# Antibody variants against a PilZ domain-containing protein

The target is a PilZ domain-containing protein from Sphingomonadales: MQDHHSLGAARRATRLKLFEPVLLRVQGLPVRAHLLDLSMTGALAHSDSPPQVGDHVVIEASALSVAGRVMWVRAKRFGVHFDLPLPQFTVDRVVRGD

The starting antibody Fv, numbered sequentially along each chain, is: VH: QVQLQESGPGLVKPSETLSLTCTVSGFSIYDYAIHWVRQAPGKGLEWLGVIAAPGDARYNTPFTSRLTISVDTSKNQFSLKLSSVTAADTAVYYCARGKNITLDHWGQGTLVTVSS VL: EIVLTQSPDFQSVTPKEKVTITCRASQSVRTILHWYQQKPDQSPKLLIKHASILLSGIPSRFSGSGSGTDFTLTINSLEAEDAATYYCQQSIGDPWTFGQGTKLEIK

In silico complex, binder last:
């Protein structure tokens, strides 16, 4: 799977592959989704009811609440760039579960 | 009280379709993913794929042409269908609950033998 | 595909001895390496997640360590009920893969 932003002289934040159910809030309304990968700066997600490009969303799970903007949608997958980067310890907590 | 229970036929003929179900209880199917793993007799474990409700599935690459994983959310049932089976598909098949990219609860497994 | 190679394949051990099982990954899996125990005729059971985190209800004689490519499962004082096959598993790469297993028997 090619990262849409993988080229360049400096590496972006490391993306960790997942398959974790989350709740996506689009204008306050909850939508079921799954994280497919996660980094300090963004996420790849999937939903049966994906958001639109440009939507401002909040991704919620037990160890995570992060706001971001939908940068692209391809079929039912979409990329989110976070408004503020997550601390690495938060990314690690989502992956490790405590 | 987390429970996963596989069921299906013990014997499948070559070239036919292997069909299994996994019935779960004790947790919300919307909070966890369900994985399928198999183990040929006397061999190790092989990851087949994963699904999350209401139906997003991913497969181990060699199986993408033959494997379908699905869910019936009204019955808390997950299904596996593997087409065009051969003796190499003889194995114990497990469903397992996914959490924090680990498999934290497993069903007891069901043996499927592919034989004419 | 990330290949996990365990050592040894098989070990016959005396109760109360310390047992060490290794798992080597073909490329770095960071700490995203888990250990499962499978007793005869049973399904696998998660023992240790993320290299070193012991699951609730698992005896403290079990421990895990390592990062990158080299990982170790240790049983400090082997009990008879620890006779089983042990598998390492990584979930950083696609597909998820397991080591070939290490079978422990009681001598």
């Amino acid at each position: 799977m090619q990262d849409h932003h993988s080229l360049g002289a400096a590496r972006r934040a490391t993306r960790l592959k997942l398959f974790e159910p989350v709740l996506l809030r689009v204008q306050g309304l909850p939508v079921r989704a799954h994280l497919l990968d996660l980094s300090m700066t963004g996420a790849l997600a999937h939903s049966d009811s994906p958001p639109q490009v440009g939507d401002h969303v909040v991704i919620e799970a037990s160890a995570l609440s992060v706001a971001g903007r939908v940068m692209w949608v391809r079929a039912k997958r979409f990329g989110v760039h976070f408004d503020l980067p997550l601390p690495q310890f938060t990314v690690d907590r989502v992956v490790r579960g405590d | 009280q987390v429970q996963l229970q596989e069921s299906g036929p013990g014997l499948v003929k070559p070239s036919e379709t292997l069909s299994l179900t996994c019935t779960v209880s004790g947790f919300s199917i919307y909070d966890y993913a369900i994985h399928w793993v198999r183990q040929a007799p006397g061999k190790g474990l092989e990851w087949l794929g994963v699904i999350a409700a209401p139906g997003d599935a991913r497969y181990n690459t060699p199986f993408t042409s033959r494997l379908t994983i699905s869910v019936d959310t009204s019955k808390n049932q997950f299904s596996l269908k593997l087409s065009s089976v051969t003796a190499a598909d003889t194995a114990v098949y497990y469903c397992a609950r996914g959490k924090n990219i680990t498999l934290d609860h497993w069903g007891q497994g069901t043996l499927v033998t592919v034989s004419s | 595909e990330i290949v996990l190679t365990q050592s040894p394949d098989f070990q016959s051990v005396t109760p109360k001895e310390k047992v060490t099982i290794t798992c080597r990954a073909s490329q770095s899996v960071r700490t995203i390496l888990h250990w499962y125990q499978q007793k005869p005729d049973q399904s696998p059971k998660l023992l240790i997640k993320h290299a070193s985190i012991l699951l609730s209800g698992i005896p403290s004689r079990f421990s895990g360590s390592g990062s990158g490519t080299d990982f170790t499962l240790t049983i400090n004082s082997l009990e008879a009920e620890d006779a089983a096959t042990y598998y390492c598993q990584q979930s950083i790469g696609d597909p998820w893969t397991f080591g070939q297993g290490t079978k422990l028997e009681i001598k």

All structures and outcomes here are computed predictions, not laboratory measurements.

## Heavy Ile101Arg

The starting antibody has no reliable pose, so its contacts are unknown. What happens when arginine replaces heavy Ile101 in CDR-H3?

Prediction: A loss, and the start remains the incumbent. This variant cannot be placed reliably either, so no contacts explain the result.

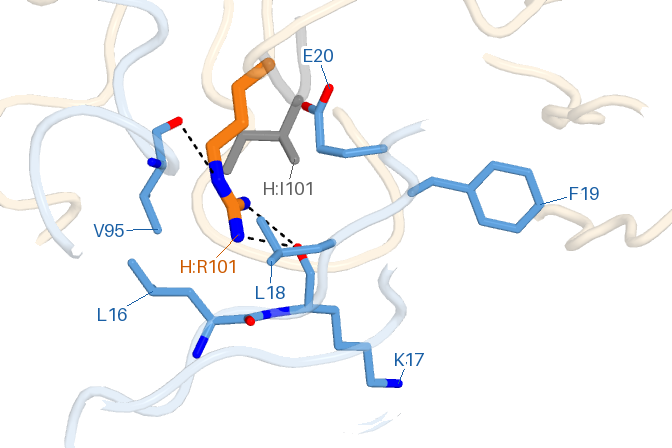
Heavy Ile101Arg, with the old side chain gray, the new one orange and target residues, including Leu16 to Glu20, blue. Dashes in these pictures mark polar contacts in a single prediction; the description keeps to bonds found in a majority of the models.

## Heavy Asp56Leu

Heavy Asp56, in CDR-H2, also has no known partners. How does trading its charge for hydrophobic leucine fare?

Prediction: It brings a loss. The pose stays uncertain, leaving the cause open.

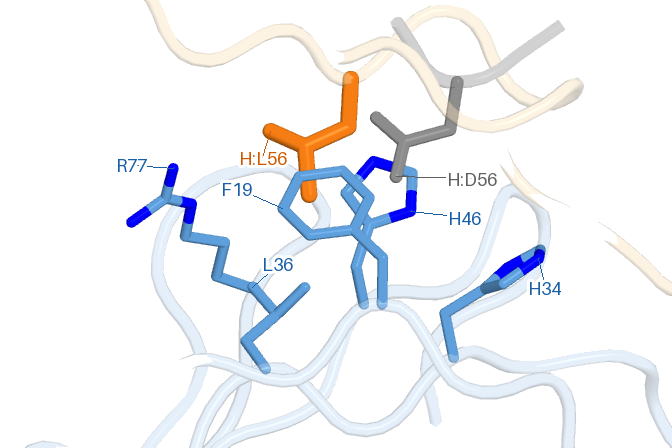
Heavy Asp56Leu with target Phe19, His34, Leu36, His46 and Arg77.

## Heavy Ala33Thr

What follows when heavy Ala33 in CDR-H1, its contacts likewise unknown, grows into threonine?

Prediction: A gain, making this the incumbent. A credible pose emerges, with heavy Thr33 against target Phe19 and Pro21. The extra bulk may help it reach those nonpolar rings.

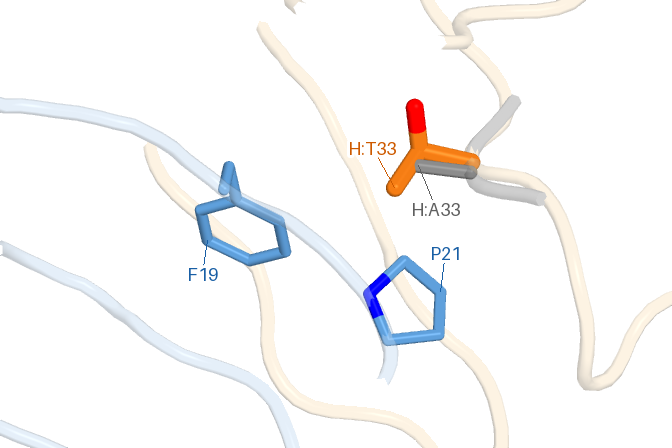
Heavy Ala33Thr with target Phe19 and Pro21.

## Heavy Lys99Arg

Heavy Lys99 in CDR-H3 grazes target Glu20. What does arginine, with the same charge, do here?

Prediction: The loss is large, and the pose becomes uncertain again. Arginine's broader tip may fit poorly, though no contacts are available to confirm this.

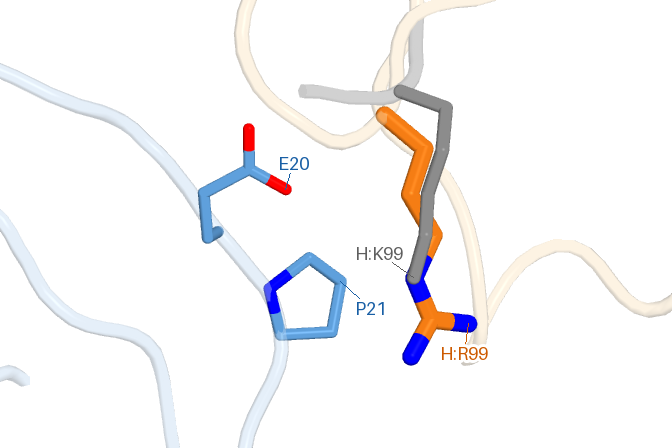
Heavy Lys99Arg with target Glu20 and Pro21.

## Heavy Pro54Asp

Heavy Pro54 in CDR-H2 rests against target Asp48. How does aspartate compare?

Prediction: A large gain, which is carried forward. Heavy Asp54 hydrogen-bonds to target His46, despite lying near the like-charged Asp48. Heavy Arg58 gains a hydrogen bond to the target's Leu18 backbone, and heavy Lys99 forms a salt bridge with target Glu20, although heavy Ile101 loses its backbone bond to that glutamate. The new polar contacts probably outweigh the repulsion.

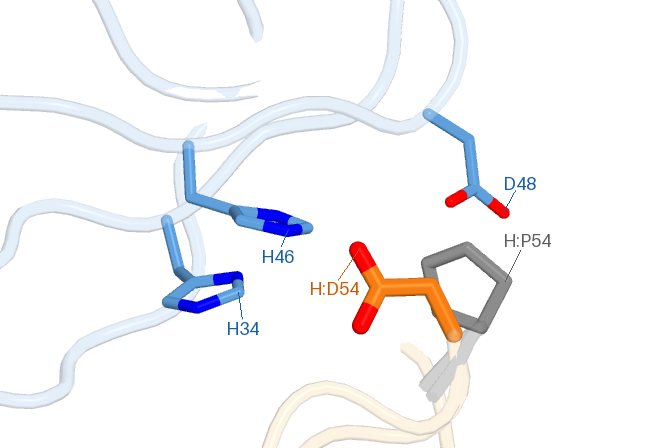
Heavy Pro54Asp with target His34, His46 and Asp48.

## Heavy Ile51Tyr and light Ile92Tyr

Heavy Ile51 in CDR-H2 brushes target Phe19, while light Ile92 in CDR-L3 leans on target Leu16. What if both become tyrosine?

Prediction: The pair yields a gain and joins the incumbent. Heavy Tyr51 has no consistent partner, and light Tyr92 only skims target Thr14, Arg15 and Leu16. The pose shifts, bringing heavy Tyr30 against target His34, with a backbone hydrogen bond, and heavy Asp31 against target Pro21. Heavy Thr33, Val50 and Ala52 give up some packing. The benefit may come from this repositioning, and neither substitution can be credited alone.

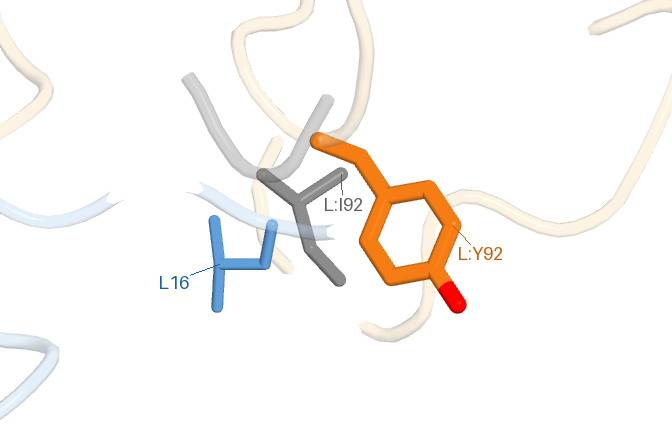
Light Ile92Tyr with target Leu16.

## Heavy Arg58Trp

Heavy Arg58 in CDR-H2 lies against target Lys17, another positive residue. What is the effect of tryptophan?

Prediction: A loss. In a shifted pose, heavy Trp58 meets target Arg12, Arg15 and Leu16, and heavy Asp56 pairs with target Arg77. However, heavy Asn100 loses its bond to the target's Val95 backbone, while heavy Ile101 and light Ile32 leave target Leu18 and Leu16, respectively. Those contacts seem to matter more than relieving the repulsion.

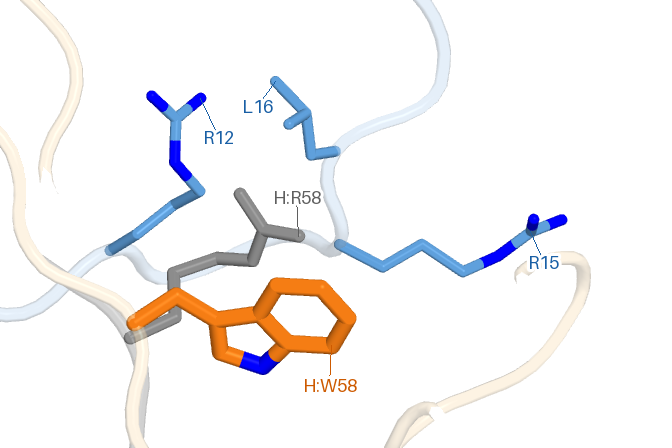
Heavy Arg58Trp with target Arg12, Arg15 and Leu16, the old binder laid onto the new pose.

## Heavy Asp54Tyr

In the incumbent, heavy Asp54 touches target Phe19 and His46 and forms a salt bridge with Arg77. How does tyrosine fare in its place?

Prediction: It causes a large loss. The ring lies against target His34, His46 and Asp48, but the salt bridge is gone. Heavy Asn100 gains a hydrogen bond to target Glu20 while losing those to the Phe19 and Val95 backbones. Both lost charge and added bulk may contribute.

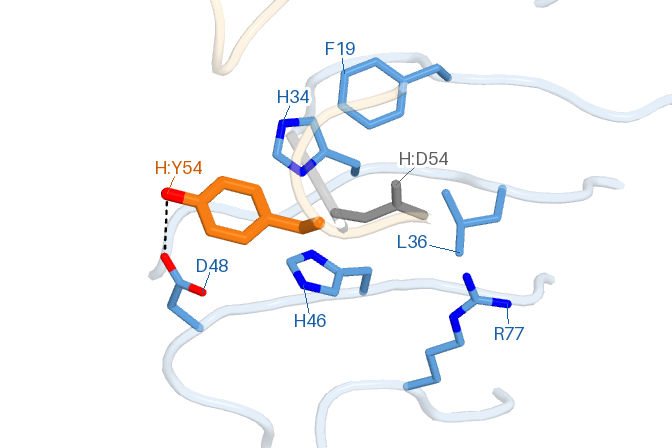
Heavy Asp54Tyr with target residues including His34, His46, Asp48 and Arg77.

## Heavy Ile101Arg in a new background

Heavy Ile101 now sits against target Leu16 and Leu18. What does arginine do in this setting?

Prediction: A large loss follows. Heavy Arg101 instead contacts target Lys17 and hydrogen-bonds to its backbone, while heavy Asn100 loses its bonds to target Phe19 and Val95. A long, charged side chain probably suits this leucine patch poorly.

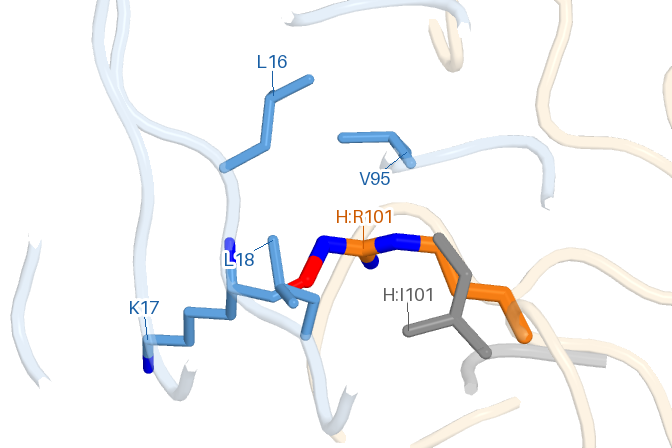
Heavy Ile101Arg with target Leu16, Lys17, Leu18 and Val95.

## Heavy Asp54Ser and heavy Asn100Ser

Heavy Asp54 pairs with target Arg77, and heavy Asn100 in CDR-H3 hydrogen-bonds to the target backbone at Phe19 and Val95. What if both become serine?

Prediction: A large loss, with no dependable pose. Serine may be too short to preserve either set of interactions, but the two effects cannot be separated.

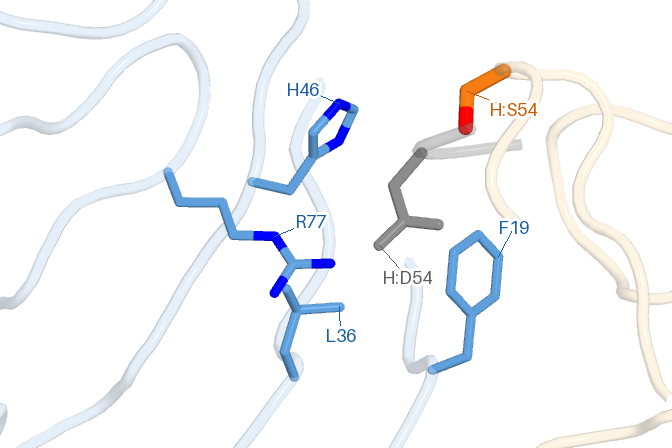
Heavy Asp54Ser, laid onto the earlier design's pose, with target Phe19, Leu36, His46 and Arg77.

## Heavy Ile101Leu

What happens when heavy Ile101, touching target Leu16 and Leu18, becomes its isomer leucine?

Prediction: A gain, and a new incumbent. Heavy Leu101 retains only the Leu18 contact. Heavy Ala53 now meets target Phe19, and heavy Lys99 regains its salt bridge with target Glu20, though heavy Asn100 loses its bond to Phe19. Different branching may let the neighboring residues settle while keeping this position hydrophobic.

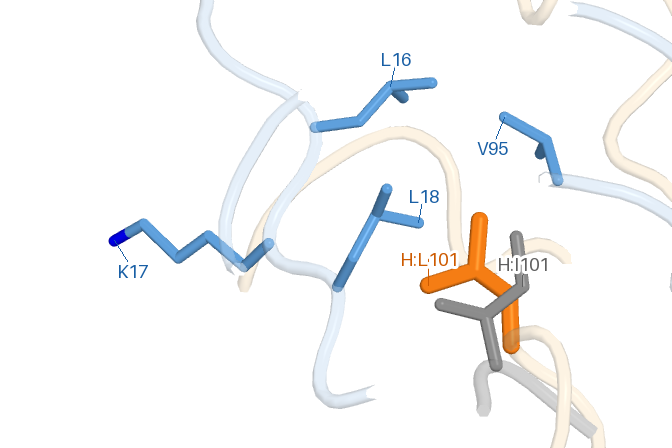
Heavy Ile101Leu with target Leu16, Lys17, Leu18 and Val95.

## Heavy Tyr32His and light Asp94Glu

Heavy Tyr32 in CDR-H1 just reaches target Phe19, and light Asp94 in CDR-L3 forms a salt bridge with target Lys17. How do histidine and glutamate, respectively, compare?

Prediction: Essentially no change, so the incumbent stays. Heavy His32 still grazes Phe19, light Glu94 only brushes Lys17, and heavy Lys99 loses its bridge to target Glu20. The contacts do not explain why this costs so little.

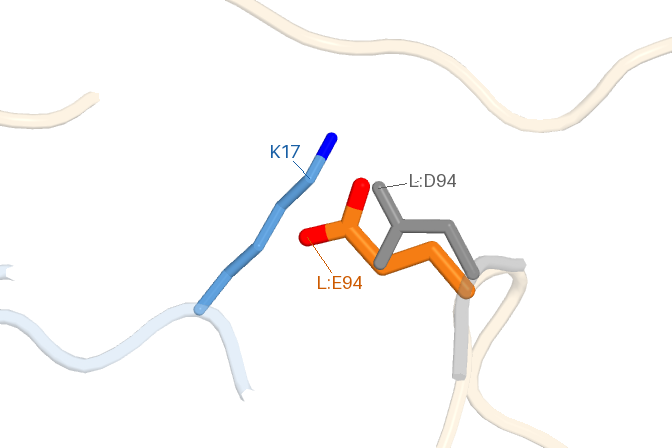
Light Asp94Glu with target Lys17.

## Heavy Asn100Phe

Heavy Asn100 now hydrogen-bonds to target Glu20 and the Val94 and Val95 backbones, and rests against Arg96 and Gly97. What does phenylalanine bring?

Prediction: A large loss. Heavy Phe100 keeps a backbone bond to target Glu20 and touches Glu20, Arg96 and Gly97, but the side-chain hydrogen bonds vanish. Light Lys49 and Ile53 also lose contact with target Gly97 and Asp98, respectively. Packing apparently cannot replace the amide's bonds.

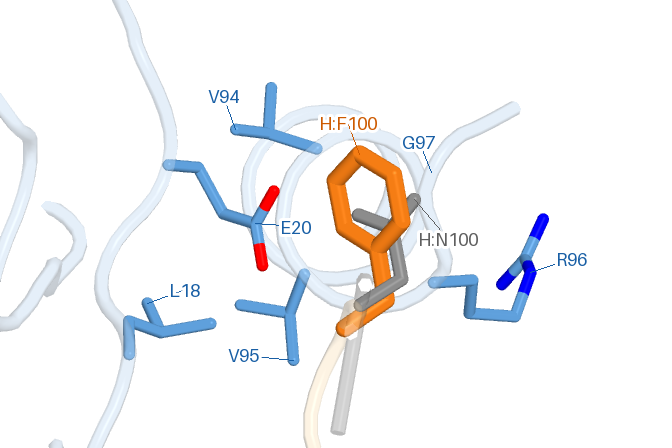
Heavy Asn100Phe with target Leu18, Glu20 and Val94 to Gly97.

## Heavy Asn100Met

How does flexible methionine fare in place of heavy Asn100, between target Glu20 and the Val94 to Gly97 stretch?

Prediction: This loss is also large. Heavy Met100 makes the same contacts as phenylalanine, while heavy Tyr30 loses packing with target Arg32 and His34, and light Lys49 its bond to target Gly97. Similar results from different shapes suggest that the missing amide matters.

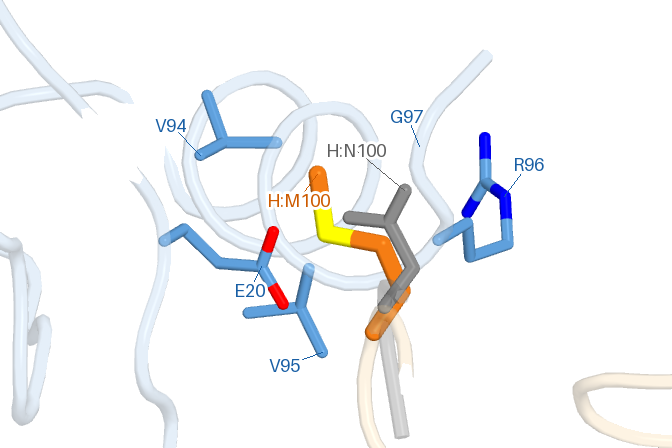
Heavy Asn100Met with target Glu20 and Val94 to Gly97.

## Heavy Ala53Ile and light Arg30Met

Heavy Ala53 in CDR-H2 sits against target Phe19, and light Arg30 in CDR-L1 skims target Leu16. What if they become isoleucine and methionine, respectively?

Prediction: Together they produce a large loss. Heavy Ile53 still touches Phe19, and light Met30 finds no lasting partner. Heavy Tyr30 and light Lys49 lose the same contacts as in the preceding variant. Crowding near Phe19 is plausible, but either substitution could be responsible.

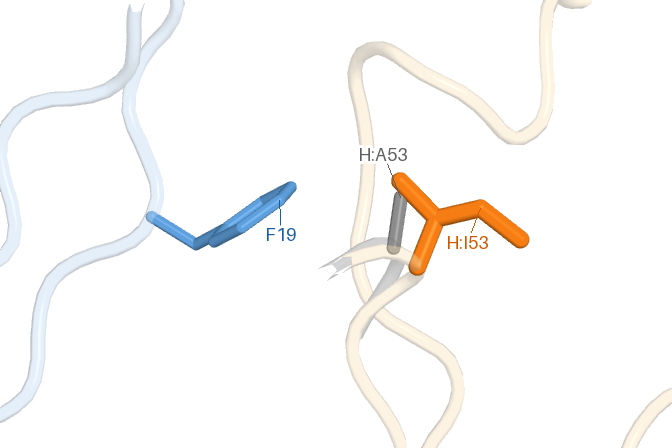
Heavy Ala53Ile with target Phe19.

## The final incumbent

The best design carries heavy Ala33Thr, Ile51Tyr, Pro54Asp and Ile101Leu with light Ile92Tyr. It shows a large predicted gain over the start and a confidently modelled interface.

Its sequence is: VH: QVQLQESGPGLVKPSETLSLTCTVSGFSIYDYTIHWVRQAPGKGLEWLGVYAADGDARYNTPFTSRLTISVDTSKNQFSLKLSSVTAADTAVYYCARGKNLTLDHWGQGTLVTVSS VL: EIVLTQSPDFQSVTPKEKVTITCRASQSVRTILHWYQQKPDQSPKLLIKHASILLSGIPSRFSGSGSGTDFTLTINSLEAEDAATYYCQQSYGDPWTFGQGTKLEIK

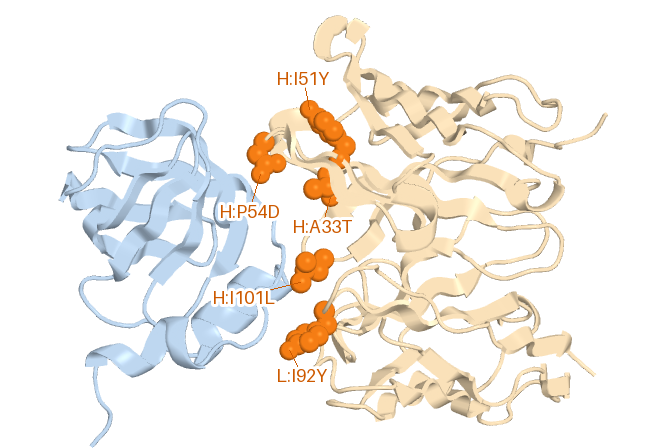
The final complex, with the target pale blue, the binder pale orange and side chains that differ from the start as orange spheres.

## What this target wants

The predictions favor short polar side chains at two positions: heavy Asp54 facing target His46 and Arg77, and heavy Asn100 linking target Glu20 to the Val94 and Val95 backbones. They also favor heavy Lys99 beside target Glu20, hydrophobic heavy Leu101 on target Leu18, and compact heavy Thr33 on target Phe19, which heavy Ala52 and Ala53 also touch. Heavy Tyr30 meets target His34, while the light chain covers target Leu16, Lys17 and Val95 to Asp98, though these contributions are not isolated.

On the heavy chain, the predictions argue against arginine at 99 or 101, tyrosine at 54, tryptophan at 58, large nonpolar residues at 100 and, in the starting background, leucine at 56. Extra bulk that sacrifices the central polar contacts is expected to weaken binding.